# An antibody Fv against a DUF1508 domain-containing protein

The starting design is an antibody Fv modelled against a DUF1508 domain-containing protein from Pseudonocardiaceae.

Target sequence, possibly one domain of the protein: MAVARFQIYRSSASGVTWRFLSANNRSLGQAVGGFPSVDACARAVAELRESLVNSTPALSRDTQLWSWRLRLGGTDLVVSSRRYHRRVQAQYACRSFLDLVGPAPVAAVEHF

Starting design: VH: QVQLQESGPGLVKPSQTLSLTCSFSGFSLTTPLTGAGWIRQPSGKGLEWLAYISYKGKTYYNPSLKSRLTISKDTSKNQVSLKITSVTAADTAVYFCARVYLRFGDYWGQGTLVTVSS VL: DIQMTQSTSSLSASVGDRVTITCRASQRISWLLAWYQQKPGKAVKLLIFYAFMLESGVPSRFSGSGSGTDYTLTISSLQQEDFATYFCQQLYSYPYTFGQGTKLEIK

Computed backbone of the complex, before any changes:
Amino acid sequence: MAVARFQIYRSSASGVTWRFLSANNRSLGQAVGGFPSVDACARAVAELRESLVNSTPALSRDTQLWSWRLRLGGTDLVVSSRRYHRRVQAQYACRSFLDLVGPAPVAAVEHF
Amino acid sequence: QVQLQESGPGLVKPSQTLSLTCSFSGFSLTTPLTGAGWIRQPSGKGLEWLAYISYKGKTYYNPSLKSRLTISKDTSKNQVSLKITSVTAADTAVYFCARVYLRFGDYWGQGTLVTVSS
Amino acid sequence: DIQMTQSTSSLSASVGDRVTITCRASQRISWLLAWYQQKPGKAVKLLIFYAFMLESGVPSRFSGSGSGTDYTLTISSLQQEDFATYFCQQLYSYPYTFGQGTKLEIK
């Protein structure tokens, strides 16, 4: 049975990166960009946890779709994996991520 | 289910030390990004933030009471404690503990009344 | 200390009304603001965090807005169970001060 968790993986677009998966394996949030190594990505996830208390959510609209981000000092730390038709849906999605992220583990990292 | 229960002396004499304990269930005080805080409310008045302890054990206090306050936690008992030294009648209030997640008190206890009286 | 001001101490409204409660900070607080509901004999309930984020299990008739120093809590269609006192709290800097409260009376 899956739990909400961080997953470090290799993306064709970004190289090594992370995403946050729900218990149903849906991606809720993800890193902005990629990392030079698995170890760097793992450190970024650890630093994200410590940075969340000082981060602020932001909602943005591109064309007709909404997304959420978590920002620290003008830098985006997390971006939503999905876009939403209504602002309130993006709000609920951000809240769900924030409720789940604190206790969530990092899935086992496979060495390359 | 997250539950918080305050425990306190009910009655304390002036100049003594007031000691409070908050017991948590359904949740561990070792959980990342999660700490505990204390808030009080004198009868018929507003809420006053007193203290916070982070999951890593860093403590933060209301500067107006800082020299009199001590917050601590015992993660093995899943408890957080508050001490207030040199109490006066102004310290008479309902005392609440709260779980604090990402700065915000998302679960509160029902409160315990402490009366300071000679 | 950042002073939080709720200029209205008491507000009367009928079931079904749209109600707005305001809160002003003595300096800019960058959306680090929460709204709470307090009913006699019950634990305080978090409604809104980060000024606009609805807490889990809170009805969608509640919403938060604002920026800078001025923030609002809105109840779009008042229900009988919404009779309570509402507090704002800033979480920008210690001590994390509360507004004085606004008592909502339903008629």

Numbering is sequential along each chain. Binder residues are marked heavy or light, and all others belong to the target. The structures and binding changes described here are computed predictions, not observations.

The heavy chain meets two helical stretches, R49 to N54 and the region around L98, along with loop residues G102 and P103. Light CDR-L2 lies across strand residues P57 and L59 and the helix from Q91 to D99.

## CDR-H2 and CDR-H3

The first variant, heavy Y55F, removes the hydroxyl from a CDR-H2 tyrosine that only grazes E50. Relative to the start, it is predicted to bind about the same, and it is not kept. The phenylalanine has no lasting contact, and although some packing elsewhere is lost, the hydroxyl seems dispensable.

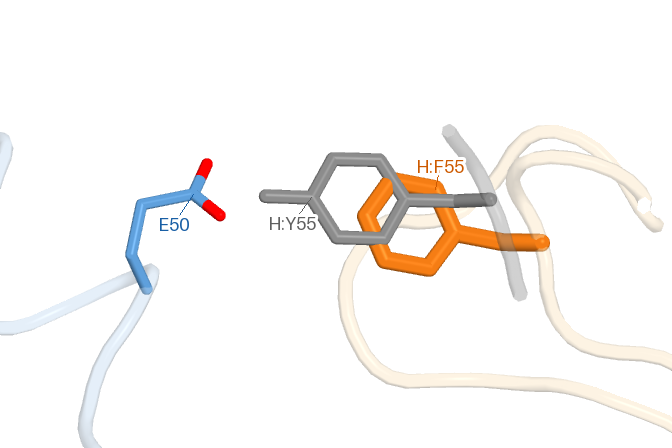
Heavy Y55F beside E50, with the old side chain gray, the new one orange and the target blue. Throughout, dashed lines are the polar contacts of just the one model drawn; some don't hold up in repeat predictions, and the text doesn't count them.

Heavy R103I replaces a CDR-H3 arginine that rests against V53 and hydrogen-bonds to its backbone and to N54. Once it is introduced, the modelled interaction weakens, so arginine stays. No reliable pose emerges, but an isoleucine side chain cannot make those hydrogen bonds, which may explain the loss.

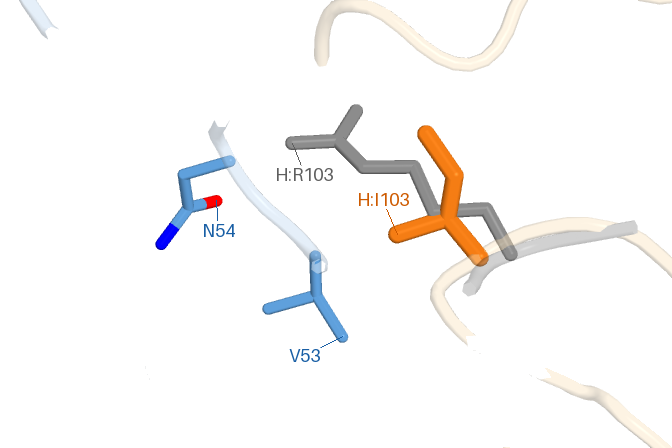
Heavy R103I with target V53 and N54.

## The light-chain face

Light F52T changes a CDR-L2 residue that lies against P57, L59 and Q91 and bonds to Q91 through its own backbone. The predicted interface is less stable, and phenylalanine stays. The variant's placement is uncertain, but threonine probably covers too little of this largely nonpolar patch.

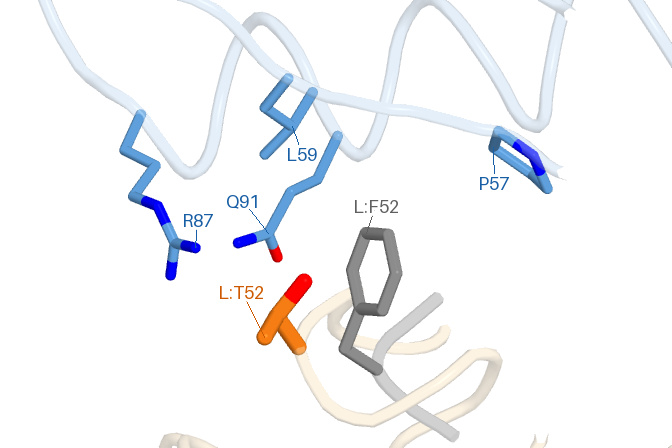
Light F52T with target P57, L59, R87 and Q91.

Light F49Y and light E55Q come together, changing a framework phenylalanine that touches R95 and a glutamate close to the likewise negative D99. Binding drops, per the model, and neither is kept. With no dependable pose and two mutations at once, the loss cannot be assigned to either.

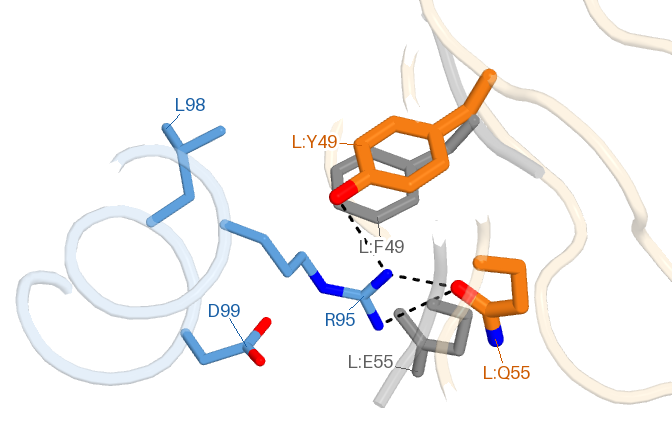
Light F49Y and light E55Q with target R95, L98 and D99.

Light E55R alone reverses the charge near D99. It improves predicted affinity and is carried forward. The arginine only brushes R95, while light M53 gains contact with L98. Relief of charge repulsion is a plausible reason. Glutamine would also relieve it, so either the positive charge matters or light F49Y masks a benefit in the previous variant.

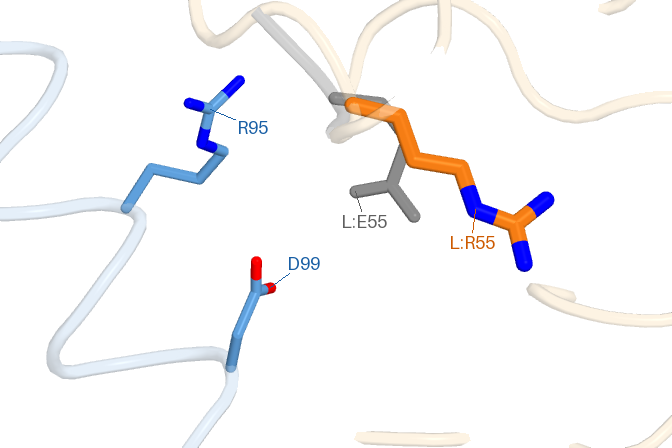
Light E55R with target R95 and D99.

Light M53L alters a methionine now lying against P57, C94, R95 and L98. Relative to the best design so far, it is predicted to bind far better, and it is kept. Leucine contacts P57, Q91 and C94, and light S56 settles against R95. The branched, less flexible side chain may fit better between strand and helix, though the contacts hardly explain so large a gain.

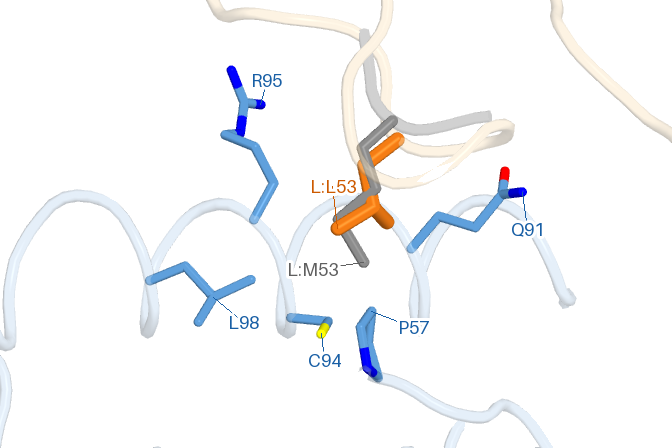
Light M53L with target P57, Q91, C94, R95 and L98.

Light L32F and light S56R change a CDR-L1 leucine touching T56 and the serine touching R95. Once they are introduced, the computed interaction strengthens, and both are carried forward. The phenylalanine spans N54 and T56, while the arginine keeps the R95 contact. Broader packing or added positive charge could help, but this variant does not separate them.

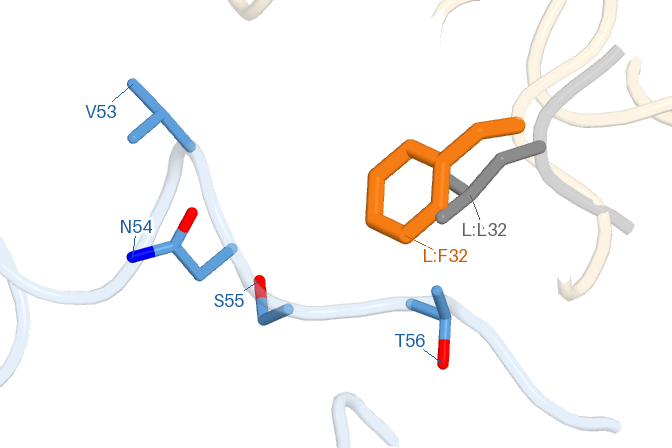
Light L32F with target V53, N54, S55 and T56.

Light F52R puts a charged side chain in place of the ring on P57, L59 and Q91. The predicted interface is far less stable, so phenylalanine stays. The variant cannot be placed reliably. Together with the threonine result, this suggests that the patch favors a large nonpolar partner.

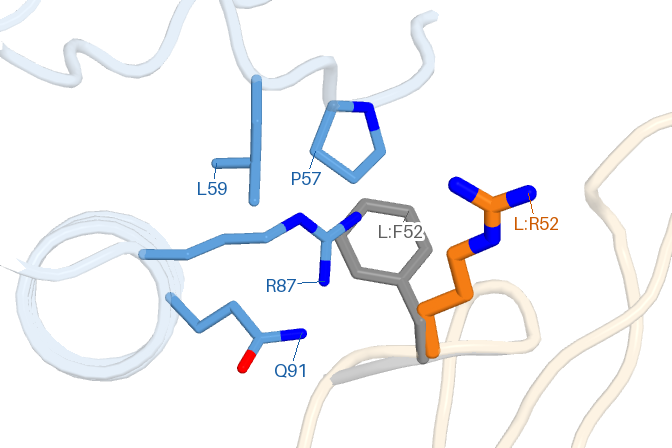
Light F52R laid onto the earlier design's pose, with target P57, L59, R87 and Q91.

Light F32N swaps the ring covering N54 and T56 for a small amide. Modelled binding drops, and phenylalanine is retained. Asparagine scarcely reaches T56, heavy R103 loses its bond to N54, and light L53 leaves C94. Heavy P32 and heavy L33 gain contact with R49, and light Y50 bonds to the S55 backbone, apparently without making up for the lost packing.

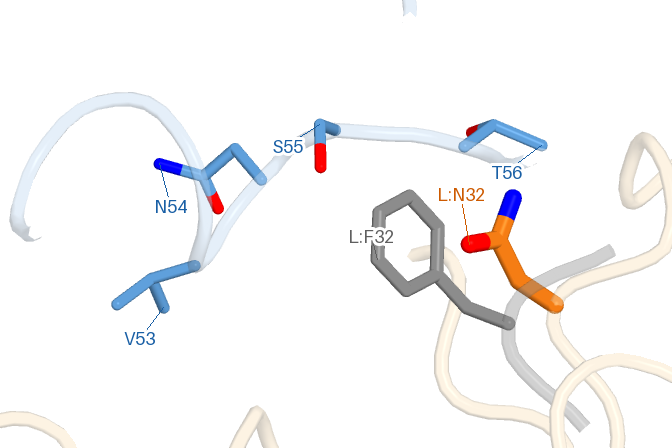
Light F32N with target V53, N54, S55 and T56.

## CDR-H1 and CDR-L2

Heavy T31N changes a CDR-H1 threonine resting on P103. It leaves predicted affinity about as it is and is not adopted. Asparagine makes no consistent contact, so the packing on P103 probably contributes little.

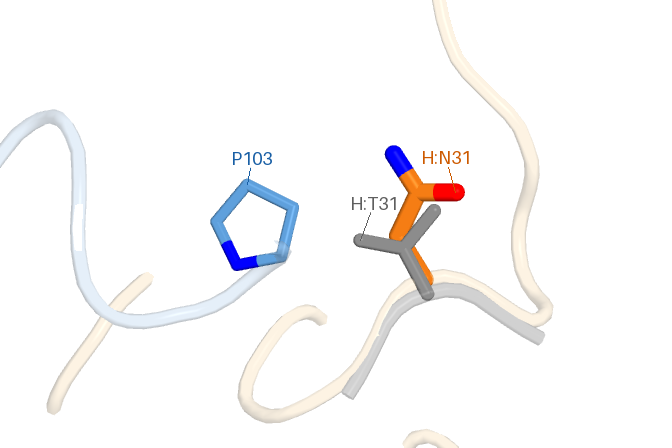
Heavy T31N with target P103.

Heavy P32W puts a bulky ring where proline skims R49, G102 and P103. Relative to the best design so far, it is expected to bind about the same, and proline stays. Tryptophan only grazes E50 and G102, apparently finding no pocket to fill.

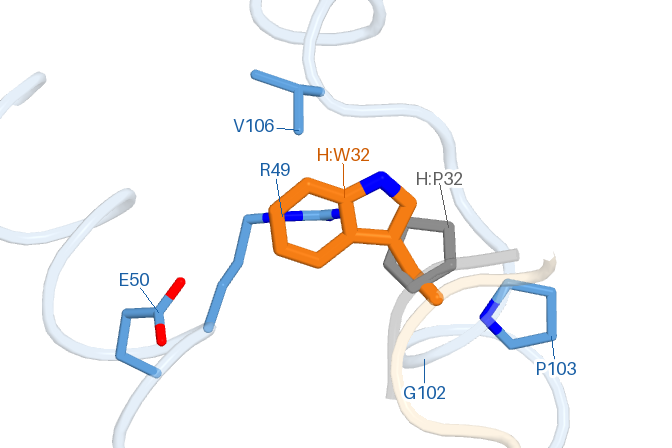
Heavy P32W with target R49, E50, G102, P103 and V106.

Heavy P32S replaces the same lightly touching proline with a small polar residue. The modelled interaction persists essentially unaltered, and proline again stays. Serine just brushes R49 and G102. Tolerance of both large and small residues suggests a position on the rim of the interface.

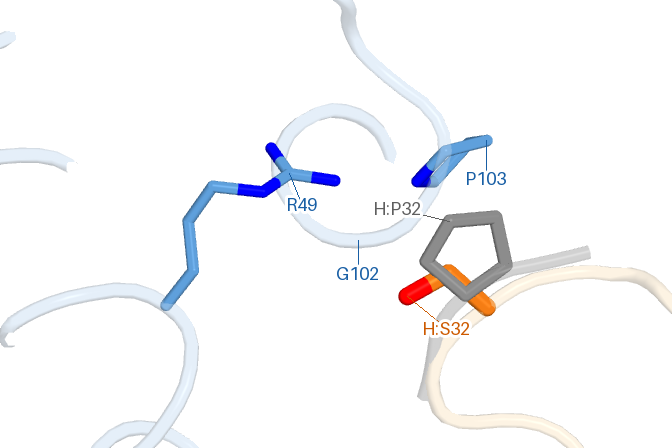
Heavy P32S with target R49, G102 and P103.

Light L54A shortens a CDR-L2 leucine that leans on Y92 and bonds to R95 through its own backbone. The predicted interface is about as stable as before, and the mutation is not kept. Alanine loses Y92 but preserves the hydrogen bond, so the side chain seems to add little.

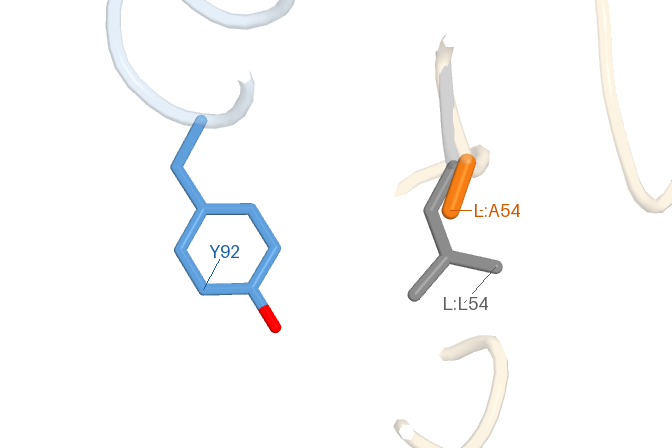
Light L54A with target Y92.

## CDR-H3 and the neighboring strand

Heavy L102Y and light F52D together replace the CDR-H3 leucine on target L52 and V53 and the ring on P57, L59 and Q91. Binding drops sharply, per the model, and neither is kept. There is no trustworthy pose. Aspartate on the nonpolar patch would fit the other losses at light position 52, but the tyrosine's share is unknown.

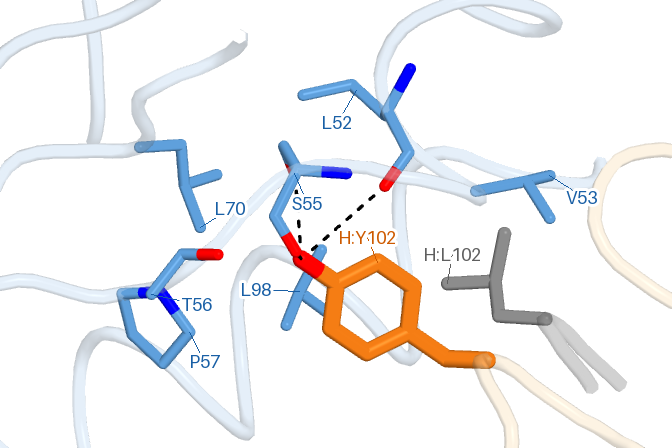
Heavy L102Y with target L52, V53, S55, T56, P57, L70 and L98.

Heavy Y101S removes a tyrosine that lies against L98 and G102 and hydrogen-bonds to both backbones. It greatly weakens predicted affinity, so tyrosine stays. Serine holds no steady contact, and light Y50 loses its packing on T56. Serine keeps a hydroxyl but is probably too short to reach the end of the helix or replace the ring's surface.

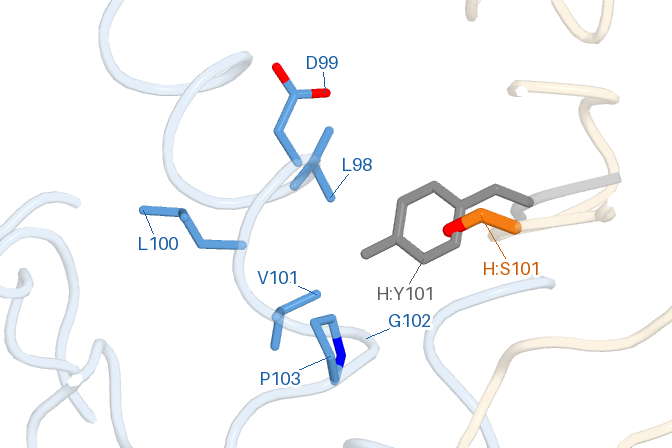
Heavy Y101S with target residues L98 through P103.

Heavy R103S shortens the arginine bonded to N54 and the V53 backbone. Relative to the best design so far, it is predicted to bind far worse and is dropped. Its pose is uncertain. Since both a nonpolar and a small polar replacement lose ground, arginine's reach and hydrogen-bond donors likely matter together.

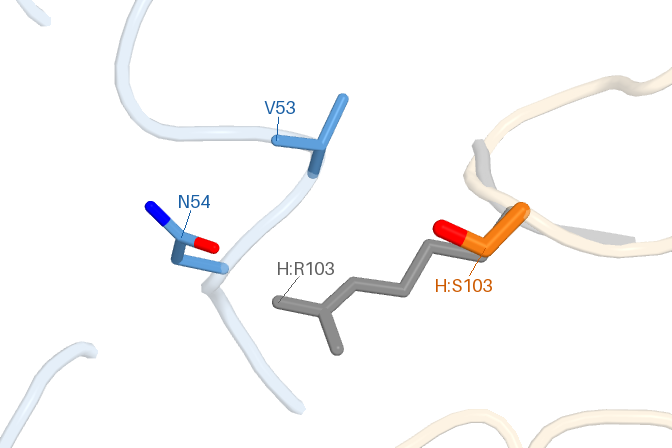
Heavy R103S laid onto the earlier design's pose, with target V53 and N54.

Heavy L102K puts lysine where leucine meets target L52 and V53. Once it is introduced, the computed interaction weakens greatly, and leucine stays. Lysine still touches L52 and bonds to its backbone, but it loses V53, and light F52 loses its bond to Q91. The new hydrogen bond probably cannot repay the cost of placing a charge among nonpolar residues.

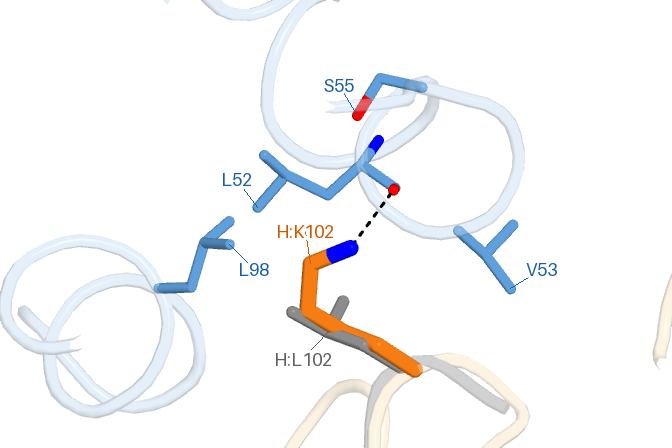
Heavy L102K with target L52, V53, S55 and L98.

## The whole interface

The best design overall carries light L32F, light M53L, light E55R and light S56R, and is predicted to bind far better than the start, with a confidently modelled interface.

Final design: VH: QVQLQESGPGLVKPSQTLSLTCSFSGFSLTTPLTGAGWIRQPSGKGLEWLAYISYKGKTYYNPSLKSRLTISKDTSKNQVSLKITSVTAADTAVYFCARVYLRFGDYWGQGTLVTVSS VL: DIQMTQSTSSLSASVGDRVTITCRASQRISWFLAWYQQKPGKAVKLLIFYAFLLRRGVPSRFSGSGSGTDYTLTISSLQQEDFATYFCQQLYSYPYTFGQGTKLEIK

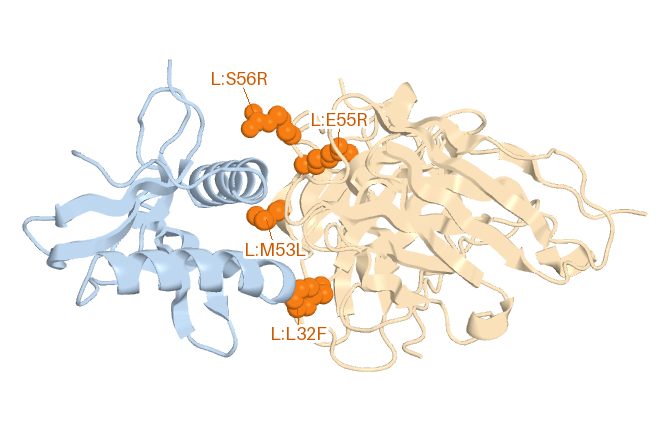
The final complex, with the target pale blue, the binder pale orange and side chains that differ from the start as orange spheres.

The predictions favor an interface carried by CDR-H3 and CDR-L2, with help from CDR-L1. Heavy Y101 supplies a ring and hydrogen bonds at L98 and G102, heavy L102 a nonpolar side chain against L52 and V53, and heavy R103 a long donor reaching V53 and N54.

On the light chain, they favor phenylalanine at 52 over P57 and L59, leucine at 53 between strand and helix, an aromatic ring at 32, and arginine over glutamate at 55. Light R56 is never tested alone. Heavy positions 31, 32 and 55 and light position 54 tolerate the mutations tried. The changes to avoid are shrinking the contact rings, replacing heavy R103, putting charge at heavy 102 or light 52, and placing an acid beside target D99.